A surface that mixes tryptophans and prolines with acidic and basic side chains poses a chemical problem: a binder has to cover the nonpolar parts without stranding the polar groups among them. The site considered here, on a GXWXG domain-containing protein from leotiomyceta, was such a surface. All structures and outcomes below were computed, and none came from measurement.

Target sequence: MSSASEKYLALTQTKGKISPQTASDLFDQLPPIKPSQLLGSWIGGFVNTGHPTGPTLEEIQWVGKEFYSVDDVDPVIVSQDGQRASWGQWGRATLREMVYRGVLSTVMIYDDRPVFDHFRYVDENLVAGIMEGKAVEGGDFHFYLRR

Starting minibinder, 94 residues: DEEEEAEEVERLLEEGEVVLEALPGGLGRLRFADADPRSMDELIIRVERNRVRSSDDGPVEVKDPEEQREIVREAFERHPRRAREFLRLYRRRR

Here is the predicted structure of the unmutated complex.
């Protein structure tokens, strides 16, 4: 595990509030990830930067994402009666590659909203993410996926 | 003041500036009446009294004023900062 990966993992385990700048500085040190590396089921979490999306994800009981194929992603899987279930209110998504913050990596593009999730590789069981776009209030939202 | 902020959201609902919708899974959505359907200028809340049925075809508006007030008050009691967050979105649009 690289130094950047170790620091990002530690950031995901931090209970206190973290500045968005600290999160983005670590994100910028992480290498790219290919779309095929995201396929399957992932458990979600987020970095506590005080972003308003955090409370929303808690309210809906967001638990992760399902990547069925490059062209079919369910980005918001929730816990419903102890089971993983599609929430659906933000629709489905598609994976592509895009240059973001100087690095060509995988982006998840919401099919019907101007919202983008940019991914970077942390290790085989942890992926770093930034949700951004003109529909995202409060700046960039830092999250992660683990398995 | 959290109580004043919650009352302001209730006032906006009464005035028709804000719409409350039922969503699947016991959730509700507060949004602005004139919002672009693709907007994320919204507040997602828990609706403990899931008597209003949502449709597989989309959100269903909660139109009963007493039900609106009960849902909104419960949501803001659980998460007092949510009213301020939503009013910040409203003020930014104006």
């Amino acid at each position: 595990m690289s130094s950047a990966s170790e620091k990002y993992l530690a950031l995901t385990q931090t209970k206190g509030k973290i500045s968005p700048q600290t999160a983005s500085d670590l994100f910028d040190q992480l290498p790219p990830i290919k779309p095929s590396q995201l396929l399957g089921s992932w458990i979600g979490g987020f970095v506590n930067t005080g972003h308003p999306t955090g409370p929303t994800l808690e309210e809906i009981q967001w638990v992760g994402k399902e990547f069925y194929s490059v062209d079919d992603v369910d980005p918001v899987i929730v816990s419903q009666d102890g089971q993983r279930a599609s929430w659906g209110q933000w629709g489905r998504a598609t994976l592509r590659e895009m240059v973001y913050r100087g690095v060509l990596s995988t982006v998840m593009i919401y099919d019907d909203r101007p919202v983008f999730d940019h991914f970077r590789y942390v290790d085989e069981n942890l992926v770093a993410g930034i949700m951004e776009g003109k529909a995202v209030e409060g700046g960039d939202f830092h999250f992660y996926l683990r398995r | 003041d959290e109580e004043e902020e919650a009352e302001e959201v209730e006032r906006l609902l009464e005035e028709g500036e804000v719409v409350l919708e039922a969503l699947p899974g016991g959730l509700g959505r507060l949004r602005f009446a004139d919002a672009d359907p693709r907007s994320m200028d919204e507040l997602i809340i828990r609706v403990e009294r899931n008597r209003v049925r949502s449709s597989d075809d989309g959100p269903v508006e909660v139109k009963d004023p007493e039900e609106q007030r009960e849902i909104v008050r419960e949501a803001f009691e659980r998460h007092p900062r949510r009213a301020r967050e939503f009013l910040r979105l409203y003020r930014r649009r104006r």

In the starting model, the binder's strands laid L23, L27 and I44 across target T56, I60, W87 and Q89. A binder loop reached target W90 and R113, while helix 3 met target P55 and E137. Each mutant was built on the current lead, initially this design, and compared with it.

In the computational screen, I45F was predicted to strengthen binding. On strand 3, the isoleucine and the phenylalanine that replaced it both only grazed target E59, so the contacts did not explain the gain. This mutant became the current lead.

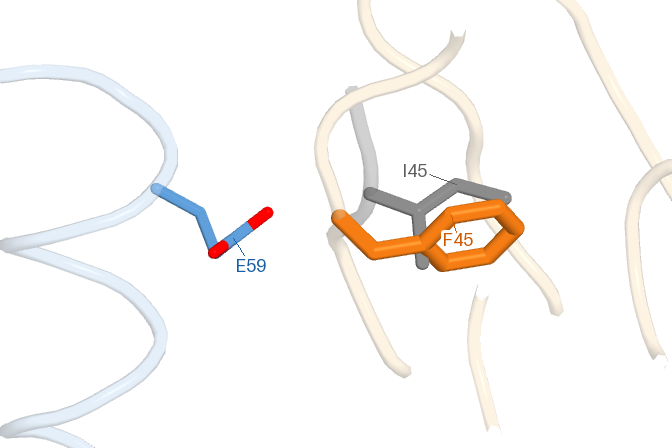
I45F beside target E59, with the old side chain gray, the new one orange and the target residue blue. In every panel, a dashed line is a polar contact in that particular model; a bond that most other predictions lack is treated as absent in the text.

E42V was computed to be strongly unfavorable. The loop glutamate had hydrogen-bonded to target W90, and with valine no reliable bound arrangement emerged. A carboxylate can accept a hydrogen bond from the indole NH, whereas a valine side chain cannot, which probably contributed.

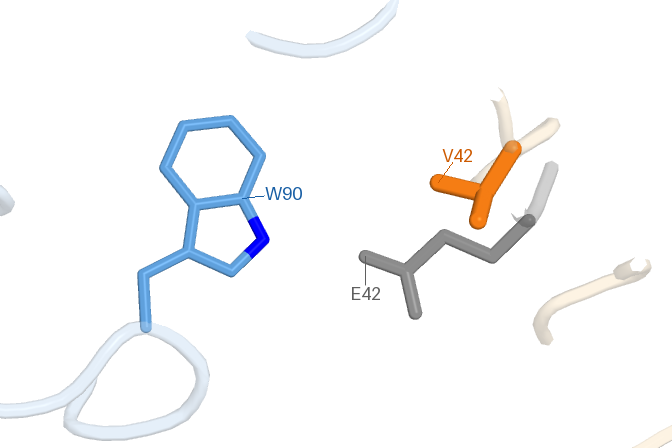
E42V shown with target W90.

When E42P was applied instead, predicted binding went down. Proline lost the bond to target W90, and other contacts shifted. Binder M40 left target R113 and A135 for Y110, binder F32 replaced L89 against target E137, and binder P24 met target Q89. The rigid ring may have reshaped the loop, and E42 was kept.

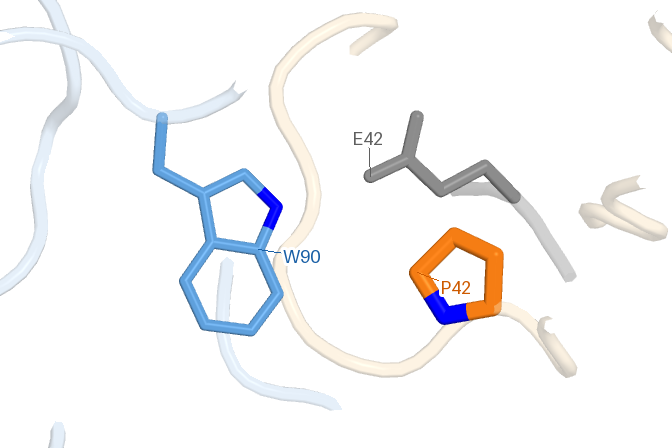
E42P shown with target W90.

The I44H mutant was predicted to engage the target far less strongly than the current lead did. Isoleucine on strand 3 had rested against target W87, while histidine gave no trustworthy placement of the binder. A polar imidazole presumably suited this hydrophobic patch poorly.

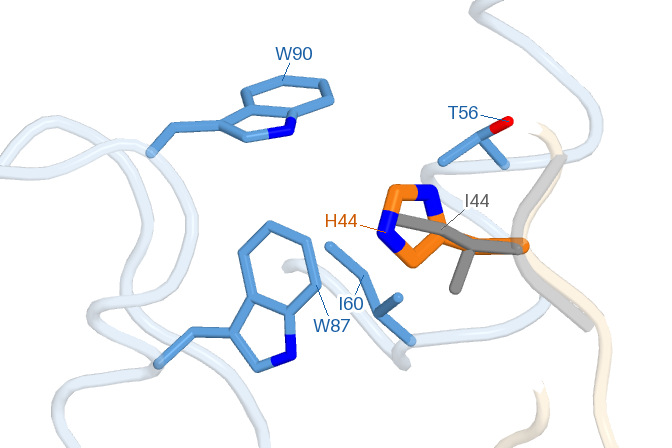
I44H laid onto the earlier design's pose, with target T56, I60, W87 and W90.

As a result of R38Y, predicted affinity was gained. The loop arginine had lain against target D112. Tyrosine instead covered target R113, P114 and A135, and its backbone hydrogen-bonded to R113. Binder M40 gave up its packing with R113 and A135, and binder R82 gained a salt bridge to target E59. A neutral ring plausibly fitted beside a target arginine better than another positive charge had. The edit was carried forward.

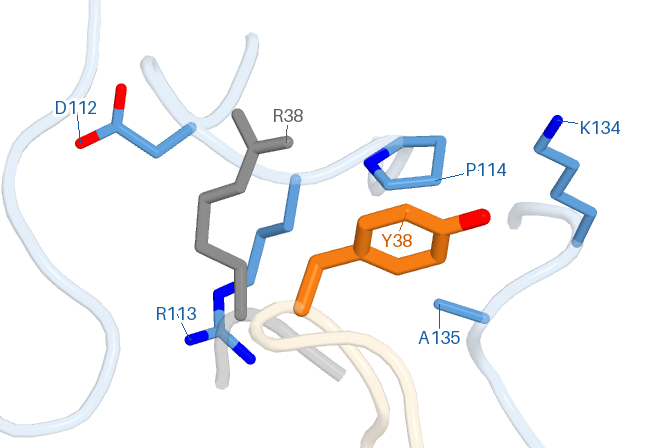
R38Y among target D112, R113, P114, K134 and A135.

L89R appeared to improve modelled binding greatly, and it joined the current lead. Leucine on helix 3 had packed against target E137, which the arginine only brushed, and binder R92 lost its salt bridge to that glutamate. Elsewhere, binder L23 gained packing with target Q89, as did binder H79 with target E59, and binder R82 hydrogen-bonded to target T56. The benefit may have come from longer-range attraction or from a reseating of the binder.

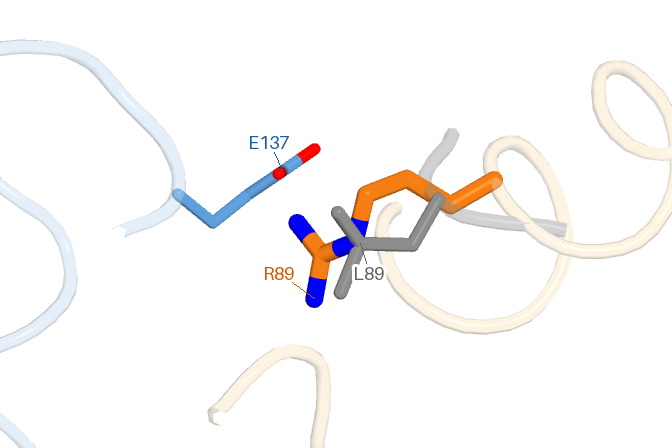
L89R shown with target E137.

The screen predicted that R89G would weaken binding sharply. Glycine made no lasting contact, and two recent gains vanished: binder H79 packing against target E59, and the bond from binder R82 to target T56. Besides removing a charge, glycine may have loosened helix 3.

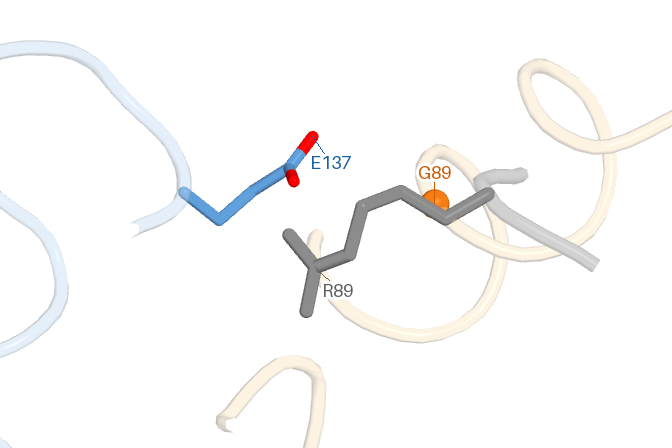
R89G shown with target E137.

For R82N, the prediction was highly unfavorable. From helix 3, arginine had touched target P55, hydrogen-bonded to T56 and formed a salt bridge with E59. Asparagine sustained none of these contacts, probably because it lacked both the reach and the charge.

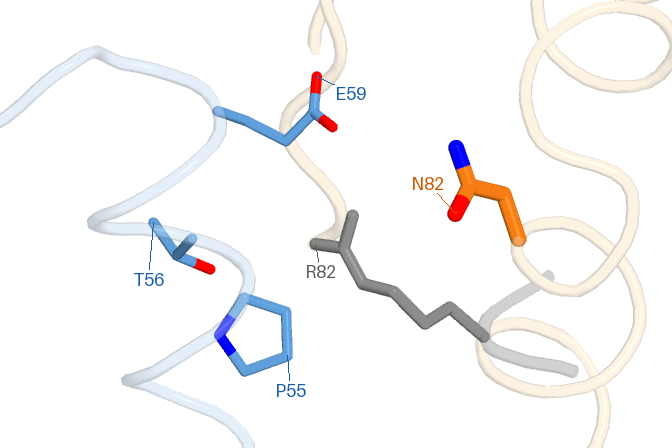
R82N with target P55, T56 and E59.

With L23E applied, computed binding fell steeply. Leucine on strand 1 had leaned on target Q89, and glutamate kept that contact while adding a hydrogen bond to it. Taking water away from a carboxylate is costly, and the new bond probably failed to repay that cost.

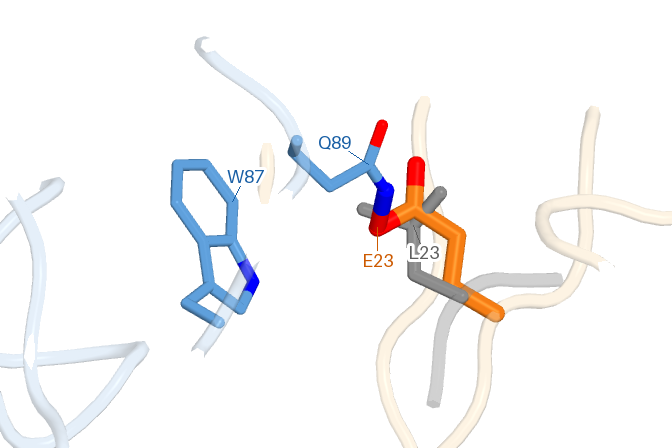
L23E with target W87 and Q89.

The R46N mutant engaged the target less strongly in the model than the current lead did. On strand 3, the arginine's backbone had bonded to target E59, and its side chain to the E59 backbone. Asparagine kept both links and added packing and another hydrogen bond to E59. The loss of positive charge near this glutamate may have outweighed the additions.

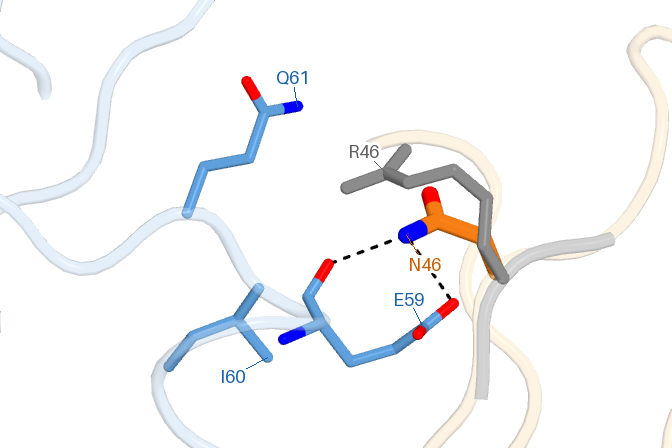
R46N with target E59, I60 and Q61.

As a result of L23H, much predicted affinity was lost. Histidine traded the leucine's packing against target Q89 for a hydrogen bond. Together with the glutamate mutant, this suggested that the position favored a nonpolar side chain, even opposite a polar residue.

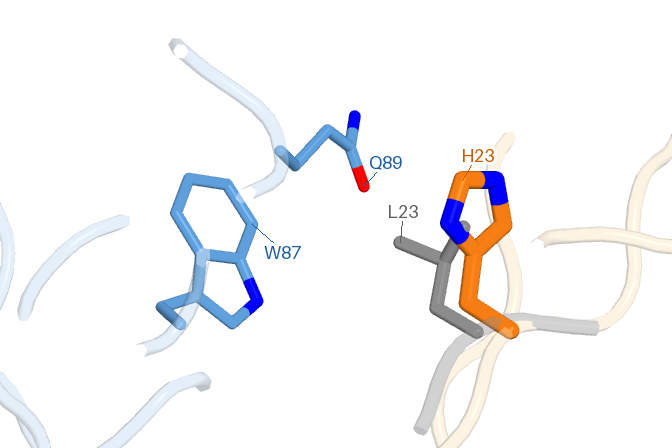
L23H with target W87 and Q89.

R89V appeared to impair computed binding severely. The arginine's faint touch on target E137 disappeared, although binder R46 gained packing against target E59. Valine, like glycine and the original leucine, carried no charge, which supported an electrostatic role for R89. Its branched side chain may also have suited the helix poorly.

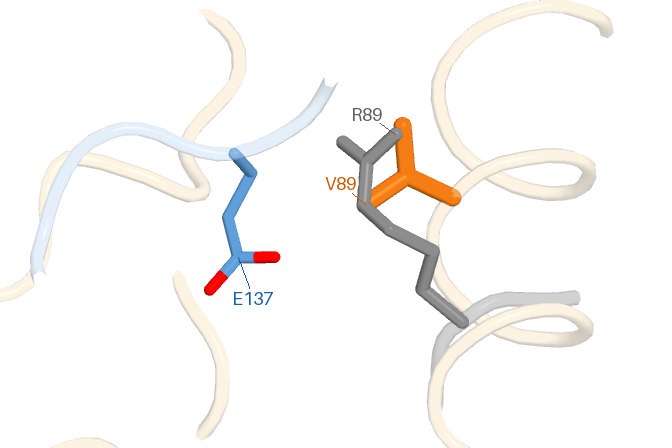
R89V shown with target E137.

In the screen, L23I was predicted to leave binding about the same. Isoleucine sat against target Q89 as leucine had, consistent with a need for aliphatic bulk more than for one exact shape. The current lead retained leucine.

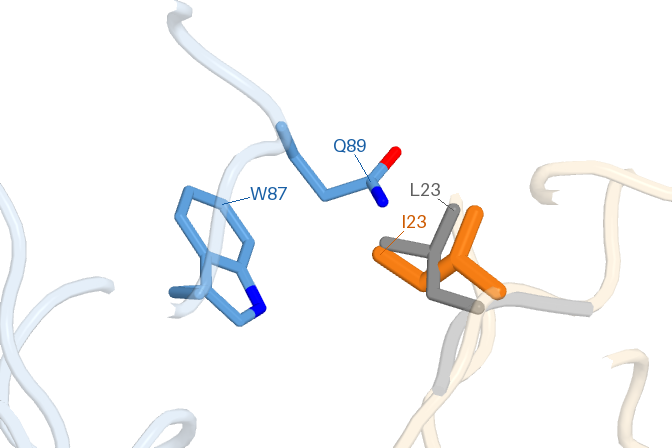
L23I with target W87 and Q89.

R82E was modelled as very unfavorable. Glutamate still contacted target P55, but lost the hydrogen bond to T56 and the salt bridge to E59. Packing alone seemed insufficient, and the reversed charge probably repelled E59.

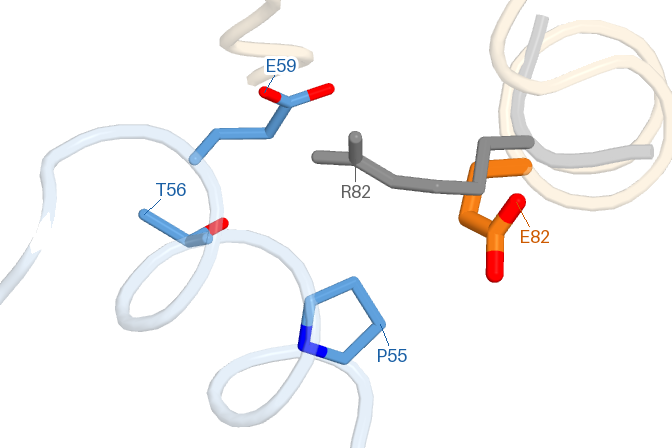
R82E with target P55, T56 and E59.

Once R46H was introduced, expected binding dropped a long way. Like asparagine, histidine preserved both original bonds to target E59 and added packing and a further bond, but binder H79 lost its own packing there. A mostly neutral ring was probably a poor substitute for the arginine's charge.

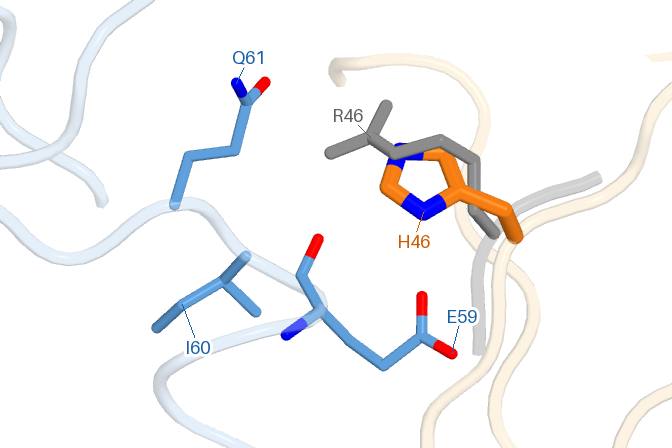
R46H with target E59, I60 and Q61.

The D41T mutant was computed to hold the target much more weakly than the current lead did. The loop aspartate had sat near target E137, a like charge, and threonine replaced that apparent repulsion with packing. However, binder L23 lost contact with target Q89, and binder R82 lost its bond to target T56. Aspartate may have supported a loop shape that seated the rest of the binder.

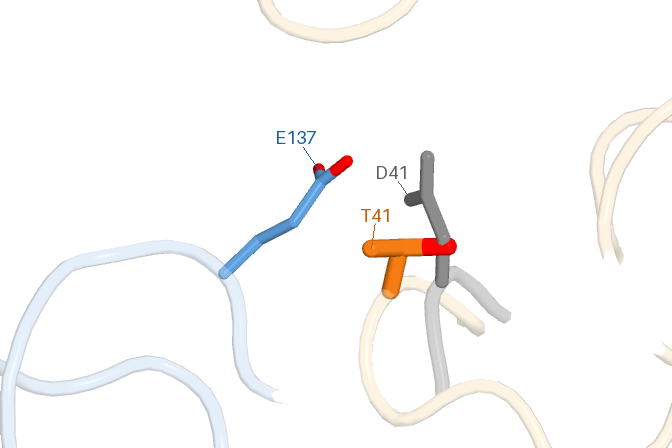
D41T shown with target E137.

M40V resulted in a large loss of predicted affinity. Methionine had extended from the loop to target W90, V115 and M131, with a main-chain hydrogen bond to the A135 backbone. Valine merely lay against target R113 and A135, apparently too short to fill the same hydrophobic space.

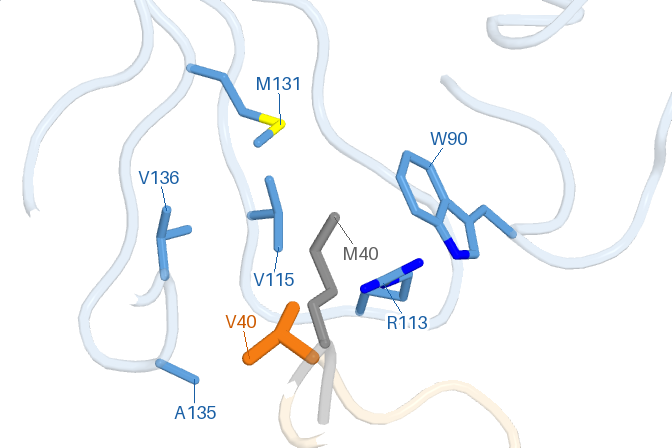
M40V among target W90, R113, V115, M131, A135 and V136.

E42K appeared to damage modelled binding badly. Lysine replaced the hydrogen-bond acceptor facing target W90 with a positively charged donor, and no dependable complex was obtained. All three replacements at this position fared worse than glutamate, suggesting that its bond to the indole mattered.

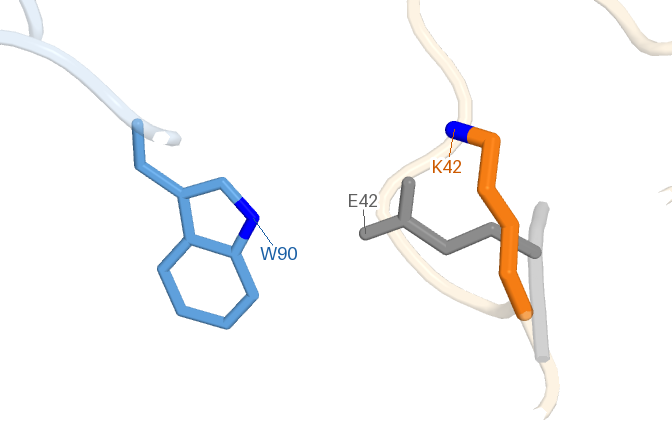
E42K shown with target W90.

The best design overall carried R38Y+I45F+L89R. It was predicted to bind far better than the start, and its interface was modelled with confidence.

Final sequence: DEEEEAEEVERLLEEGEVVLEALPGGLGRLRFADADPYSMDELIFRVERNRVRSSDDGPVEVKDPEEQREIVREAFERHPRRAREFLRRYRRRR

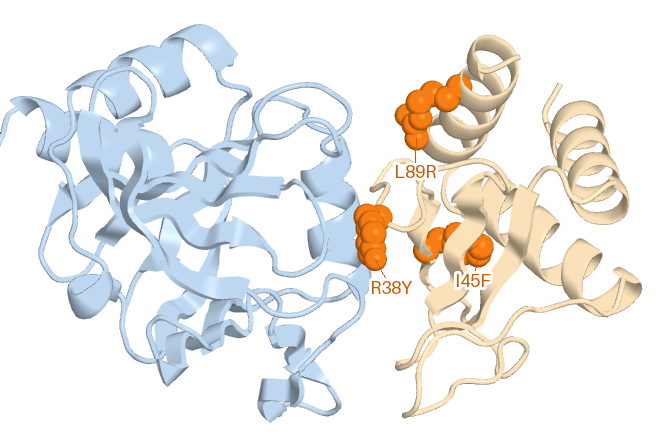
The whole final complex, with the target pale blue, the binder pale orange and the side chains of R38Y+I45F+L89R as orange spheres.

For the nonpolar parts of this target, the predictions favored a long hydrophobic side chain at binder position 40, reaching target W90, V115 and M131, and isoleucine at 44 against target T56 and W87. They preferred tyrosine at 38 over target R113 and P114, and leucine or isoleucine at 23 beside target Q89. Phenylalanine at 45 helped for reasons that remained unclear.

For the polar parts, they favored glutamate at binder position 42 to bond with target W90, and arginines at 46 and 82 around target E59. Binder R89 and D41, both near target E137, were also worth keeping, despite slight contact in one case and a like charge in the other. The changes to avoid were polar residues at binder positions 23 and 44, a short side chain at 40, and removal or reversal of the charges at 41, 42, 46, 82 and 89. At 23 and 46, an extra hydrogen bond did not make up for the side chain it replaced.